# Side-chain variants of a minibinder against a hemerythrin-like protein

The target was a hemerythrin-like domain-containing protein from Bacteroidota.

Target sequence: METKPLKRHPALQPLSKEHHFALLLCWKFRRGLERQIDPERIGRYVKEMWTHQLEPHFAIEEEYVFAILEEDHKLVQEAIGQHRSLKRLILQDSFTEKSLNRIEETLEAHIRLEERQLFPLVQKAASKEQLERIQVKHDHPIAELPWEDEFWKT

Starting binder, 64 residues: LKYFEEQGVSDEAVEMIRILIEQAYGLDDADEELMEDFFKEFLAKGGSKKPTPQSLKNFFYEKY

Here is the predicted structure of the unmutated complex.
Amino acid sequence: METKPLKRHPALQPLSKEHHFALLLCWKFRRGLERQIDPERIGRYVKEMWTHQLEPHFAIEEEYVFAILEEDHKLVQEAIGQHRSLKRLILQDSFTEKSLNRIEETLEAHIRLEERQLFPLVQKAASKEQLERIQVKHDHPIAELPWEDEFWKT
Amino acid sequence: LKYFEEQGVSDEAVEMIRILIEQAYGLDDADEELMEDFFKEFLAKGGSKKPTPQSLKNFFYEKY
């Protein structure tokens, strides 16, 4: 292989592990929509993922990671906007195919922005003390929630 | 994807391999050869022929 994989600083690795799980969630949502699964079944999973995975993940990022860059950094503003959009979309009373597509697309784009653009800049800009603070506050990835209604499987 | 079908790897596990490879190399669409090479190395290091997404993710961070 000619190119070297991007190395993630150990302090950010728990967050990146959570990003891989979130991208797998996006795939599960796509599979449910392709299989014409009732949007409310998918929506119940999305709401549980918000409570147990996404909301606590976003809180760590906003308090400890995004703060390393400039307050008005365009990528930080975009990432925070995506956090707010996902919160609004996920916390609705009901779900449709259209709203689930929007959640999936927004979540995937958000994860890619963070992994490919934002986190590399954070690694470059962060002081040793800032990285240690992240590691103290988030030293292990959030435990992945098991789910009995495996609607993405055949 | 024929390789993974022949190996009996679940669609969920294949997708995790794709996610890991795309992210590691900054790709919009993972090369099947890169995915196959990754899995062959996973197996060579003692990985299960019926991998879980978590096991693949753990191996990825041990390698990288």

The site centred on the target's helical surface from Gln13 to Arg31, together with Arg112, Glu115, Arg116 and loops near both termini. The binder faced it mainly with helices 2 and 4. All structures and outcomes here were computed, with each variant judged at its predicted interface, and none was measured.

## Step 1: I19V

In the prediction, I19V made the binder less sticky toward the target. The binder's Ile19, in helix 2, lay against target His20, Leu23 and Leu24. Valine, one carbon smaller, kept the first two but no longer reached Leu24, which probably loosened the hydrophobic packing. The starting design remained the reference, the best design so far.

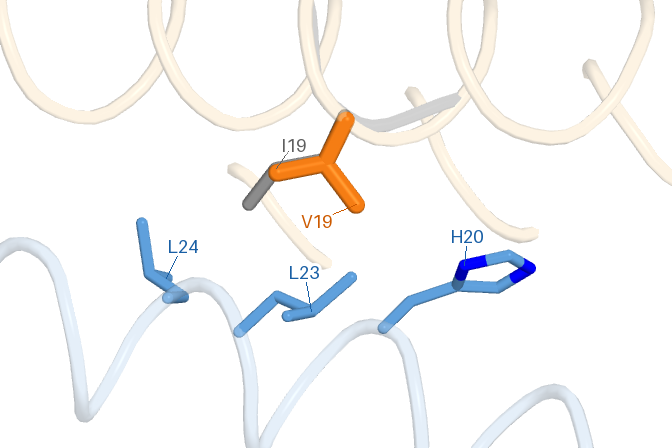
I19V beside target His20, Leu23 and Leu24, with the old side chain gray, the new one orange and target residues blue. Here and below, any dashes link polar atoms that lie close in one sampled model; the text goes by what most predictions agree on, which may be fewer bonds.

## Step 2: D11E

Predicted binding after D11E was essentially unchanged. At this helix 2 position, either acid rested on target Trp27 and formed a salt bridge with Arg31, so the extra methylene apparently added nothing. The reference kept Asp11.

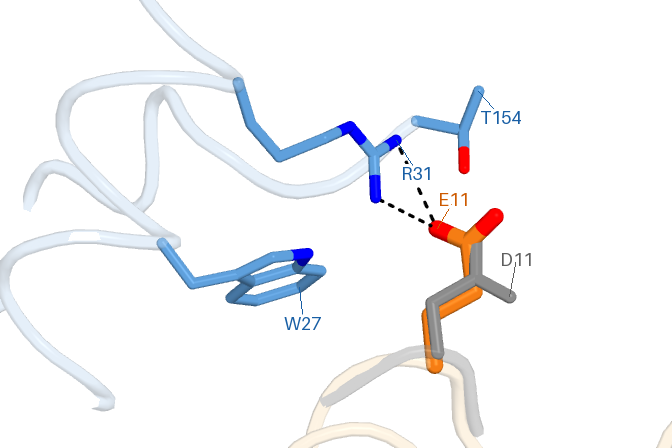
D11E with target Trp27 and Arg31.

## Step 3: Y64E

With Y64E, modelled binding stayed put. The binder's terminal Tyr64 leaned on target Pro5, whereas glutamate only grazed Leu6 and Gln13. That ring contact seemed to contribute little, and the mutation was not retained.

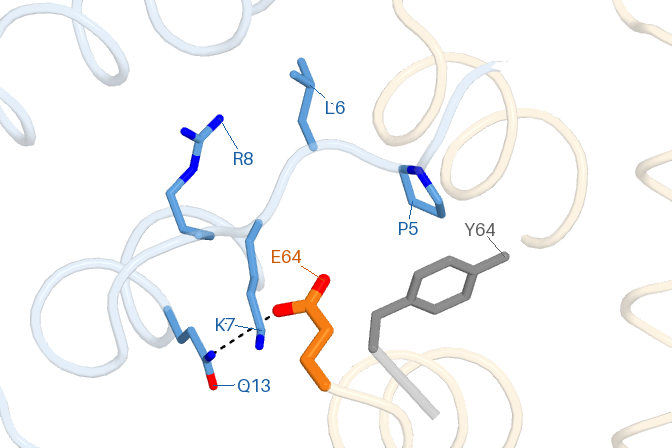
Y64E with target Pro5, Leu6 and Gln13.

## Step 4: Q23E/F60Y

Q23E/F60Y rendered the binder far stickier in the model. In binder helix 2, Gln23 had hydrogen-bonded to target His20 and Glu115. Glu23 instead formed salt bridges with target Arg112 and Arg116 while lying against His20 and Leu23. In helix 4, Phe60 had no steady target contact, and Tyr60 merely brushed target Leu6. Binder Lys57 also lost its packing against target His20.

An acid pairing with two arginines is the likelier explanation, but neither mutation was tried alone, so the gain belongs to the pair. Both entered the reference.

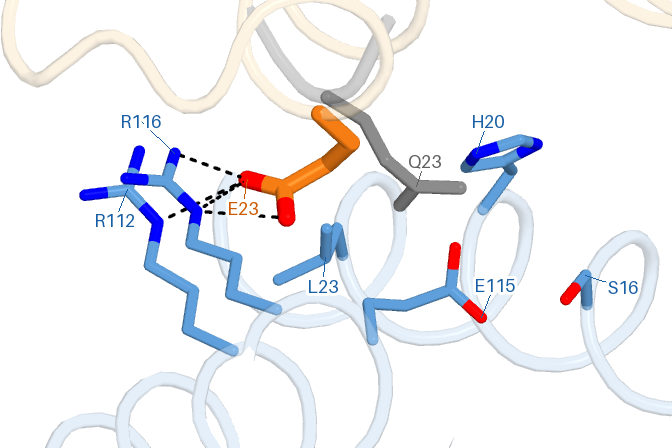
Q23E with target His20, Leu23, Arg112, Glu115 and Arg116.

## Step 5: D28W

Computed binding after D28W was about the same. Asp28, in a binder loop, gave up its salt bridge to target Arg116, and tryptophan only skimmed Arg112 and Arg116. The bridge may have been dispensable because binder Glu23 already engaged both arginines. Asp28 stayed.

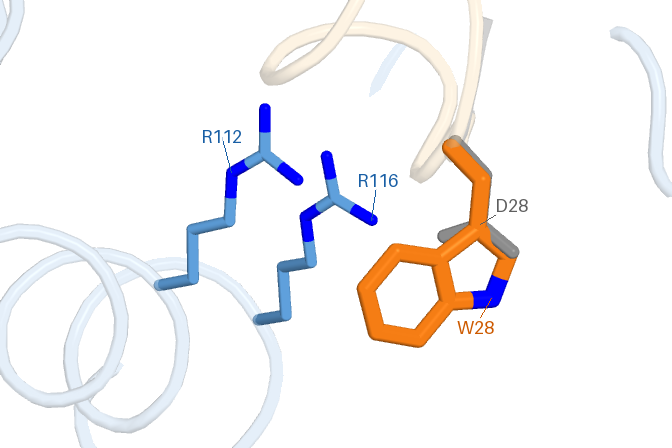
D28W with target Arg112 and Arg116.

## Step 6: Y25Q

With Y25Q, predicted binding went down. Tyr25, at the end of binder helix 2, lay along target Thr3, Lys4 and Pro5, while glutamine made just a glancing contact with Thr3. A broad aromatic ring probably suited this loop better than a flexible amide. The reference kept Tyr25.

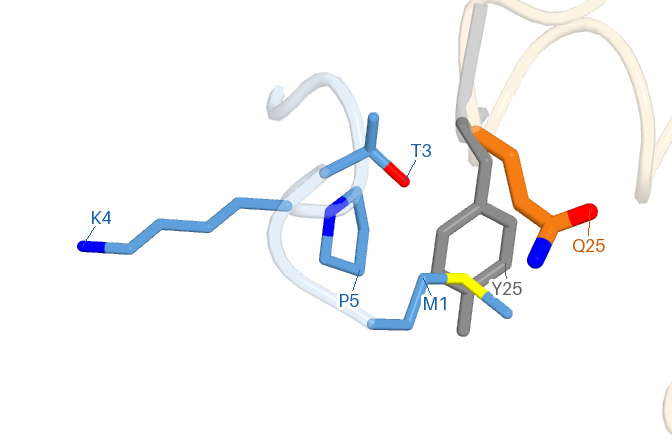
Y25Q with target Thr3, Lys4 and Pro5.

## Step 7: K57Q

K57Q was predicted to make the binder stickier. In binder helix 4, glutamine preserved the lysine's packing against target Lys17 and its hydrogen bond to that residue's backbone. It lost a salt bridge to target Glu144, but gained a hydrogen bond to His20 and contact with Phe21. Binder Met16, Pro53 and Gln54 also settled against Phe21, although binder Glu23 lost its packing on target His20, and binder Tyr61 its hydrogen bond to it.

The benefit plausibly came from closer packing around Phe21, or from removing a positive charge beside Lys17. This variant became the reference.

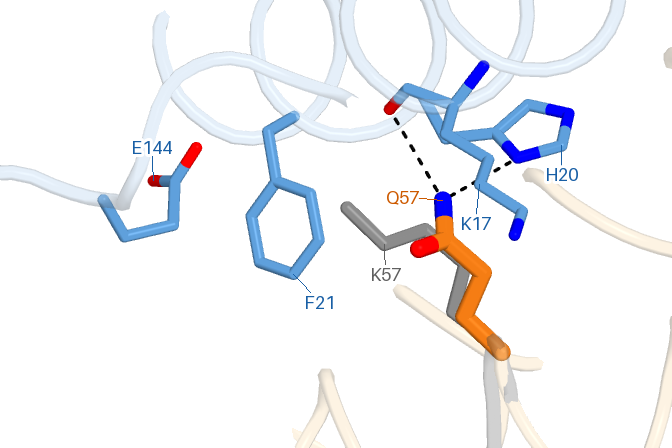
K57Q with target Lys17, His20, Phe21 and Glu144.

## Step 8: E12R/Y25L

Expected binding after E12R/Y25L was sharply reduced. The variant could not be placed reliably on the target, so its contacts are unknown. In the reference, Glu12 of helix 2 touched target Leu24 and Trp27, paired with Lys28 and hydrogen-bonded to Trp152, while Tyr25 covered target Thr3 to Pro5. Arginine may have repelled Lys28, and leucine may have replaced the ring poorly, but the two effects could not be separated. Neither mutation was kept.

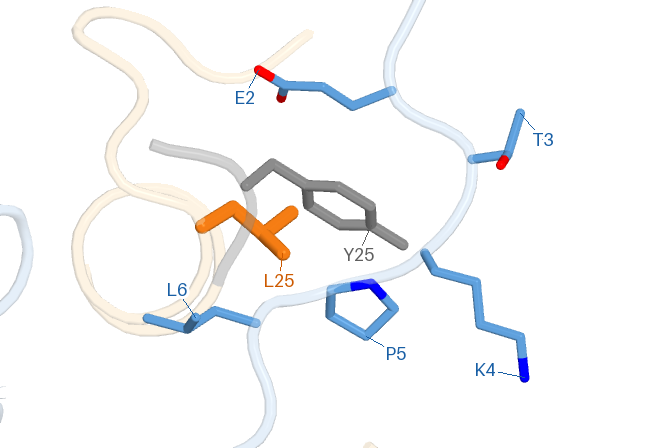
Y25L, laid onto the earlier design's pose, with target Thr3, Lys4 and Pro5.

## Step 9: E12L

With E12L, modelled binding held steady. Leucine maintained contact with target Leu24 and Trp27 but lost the polar links to Lys28 and Trp152, and binder Met16 slipped off Leu24. The acid thus appeared nonessential when a neutral side chain preserved the packing. Glu12 remained.

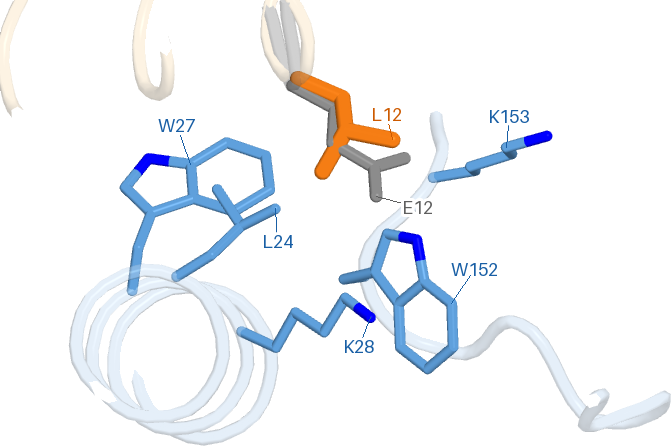
E12L with target Leu24, Trp27, Lys28 and Trp152.

## Step 10: D11I

D11I left the binder no more or less sticky in the prediction. Isoleucine still met target Trp27 but no longer engaged Arg31. Elsewhere, binder Leu34 gained contact with target Met1, and binder Asp28 lost its bridge to Arg116. Position 11 seemed tolerant, with all three side chains tried there reaching Trp27. The reference was unchanged.

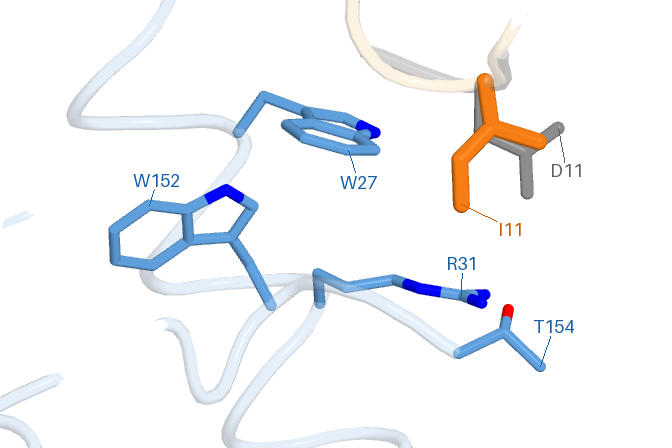
D11I with target Trp27 and Arg31.

## Step 11: Q57V

Predicted binding after Q57V was much as before. Valine sat against target Lys17 and Phe21 without either of glutamine's hydrogen bonds. Binder Tyr61 regained its hydrogen bond to target His20, binder Pro53 left Phe21, and binder Glu12 came near the like-charged target Glu144. Glutamine's advantage over lysine therefore probably did not depend on its hydrogen bonds. Gln57 stayed.

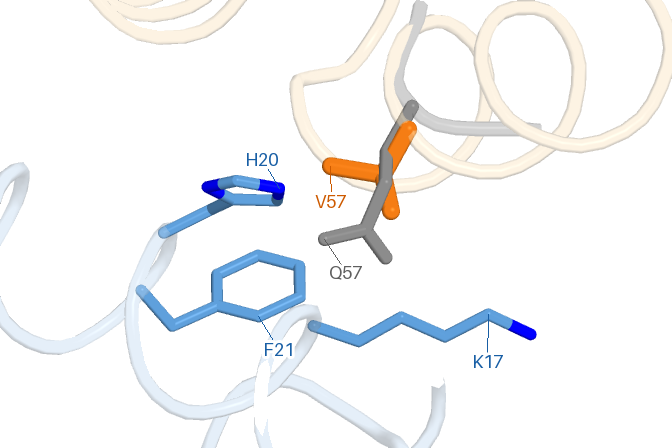
Q57V with target Lys17, His20 and Phe21.

## Step 12: Q57I/Y64N

With Q57I/Y64N, computed binding hardly moved. Ile57 lacked the hydrogen bonds but packed against target Lys17, His20 and Phe21. Asn64 only grazed target Lys7, where Tyr64 had made a backbone hydrogen bond besides touching Pro5. The surrounding shifts seen with valine recurred, and binder Met16 also left Phe21. An uncharged residue at 57 again seemed sufficient, and the pair was not carried forward.

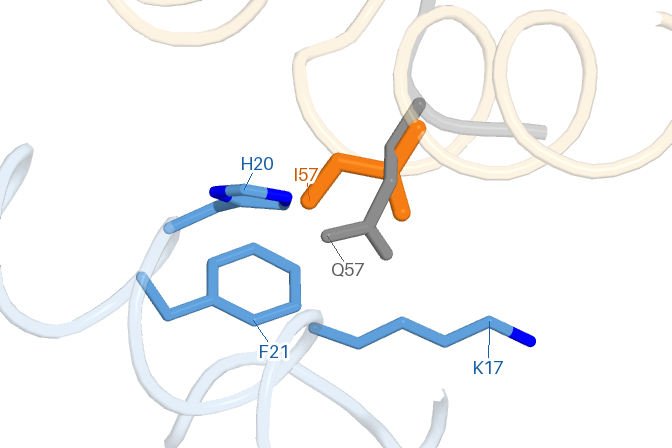
Q57I with target Lys17, His20 and Phe21.

## Step 13: Y61W

In the model, Y61W left the binder about as sticky as before. Tyr61, in binder helix 4, rested on target Gln13, Lys17 and His20. The larger indole kept these and added Arg8 and Ser16, yet the wider footprint brought no advantage, which the contacts do not explain. Tyr61 was retained.

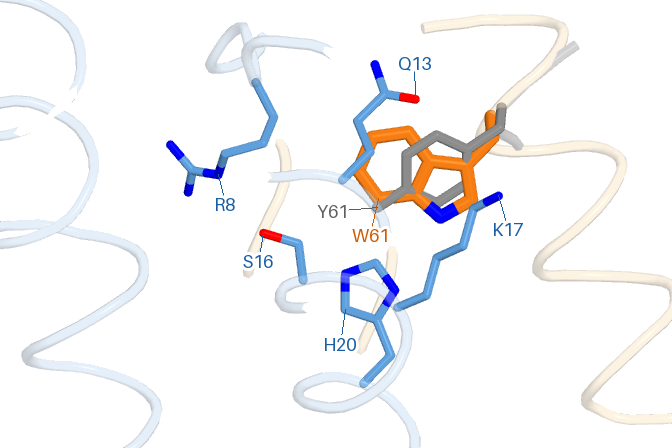
Y61W with target Arg8, Gln13, Ser16, Lys17 and His20.

## Step 14: Y61E/Y64F

Expected binding after Y61E/Y64F was roughly unchanged. Glu61 gave up the ring's packing and scarcely reached target Lys17. Phe64 stayed on target Pro5 without the backbone bond to Lys7. Binder Glu23 regained target His20, while binder Met16 lost His20 and Leu24, and binder Gln54 lost Phe21. Why so much lost packing cost so little is unclear. The reference stood.

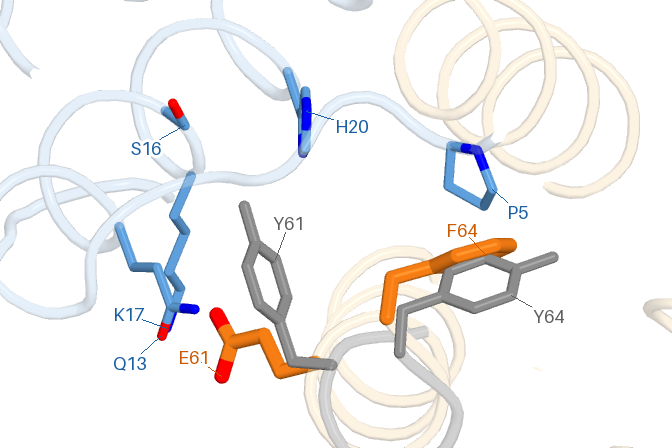
Y61E/Y64F with target Pro5, Gln13, Lys17 and His20.

## Step 15: E15D/D28S

With E15D/D28S, predicted binding stayed level. In binder helix 2, the shorter Asp15 kept target Trp27 but lost Leu24. Ser28 traded the salt bridge with target Arg116 for a faint contact, again suggesting that bridge was expendable. Binder Arg18 came near target Arg30 and Arg112 without an evident net penalty. Neither mutation was adopted.

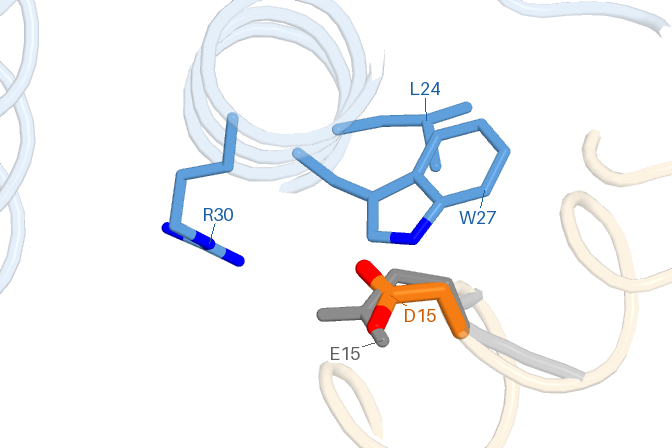
E15D with target Leu24, Trp27 and Arg30.

## Step 16: E15L

E15L was predicted to make the binder less sticky. Leucine lay against target Leu24 and Trp27 just as glutamate had, so the contacts do not explain the drop. Charge may have mattered, since aspartate was tolerated and Glu15 had paired with target Arg30 in the starting design, though not in the reference. Glu15 stayed.

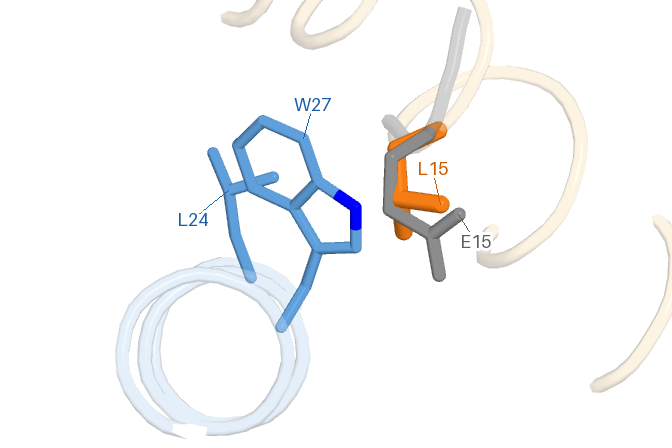
E15L with target Leu24 and Trp27.

## The best design

The best design was the reference from step 7, carrying Q23E/K57Q/F60Y. It was predicted to bind far better than the start, with a confidently modelled interface.

Final sequence: LKYFEEQGVSDEAVEMIRILIEEAYGLDDADEELMEDFFKEFLAKGGSKKPTPQSLQNFYYEKY

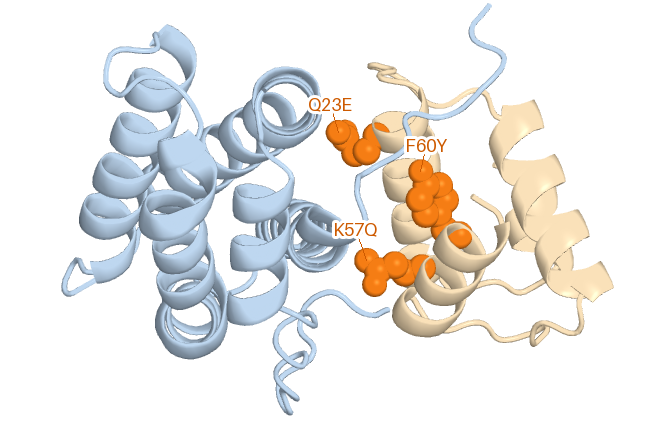
The final complex, with the target pale blue, the binder pale orange and the Q23E/K57Q/F60Y side chains as orange spheres.

## What this target wants from a binder

Along binder helix 2, the predictions favored a hydrophobic residue at 19 large enough to reach target Leu24, an aromatic ring at 25 against the target's N-terminal loop, and an acid at 15. They strongly favored glutamate at 23, facing target Arg112 and Arg116, though it was only tested together with Tyr60. In helix 4, they preferred an uncharged residue at 57 against target Lys17 and Phe21, with glutamine, valine and isoleucine faring similarly.

Binder positions 11, 28, 61 and 64 tolerated the substitutions tried, as did 12 with leucine, so a visible salt bridge or extra contact did not by itself imply better predicted binding. The choices to avoid were valine at 19, glutamine at 25, leucine at 15, lysine at 57 and, above all, Arg12 combined with Leu25.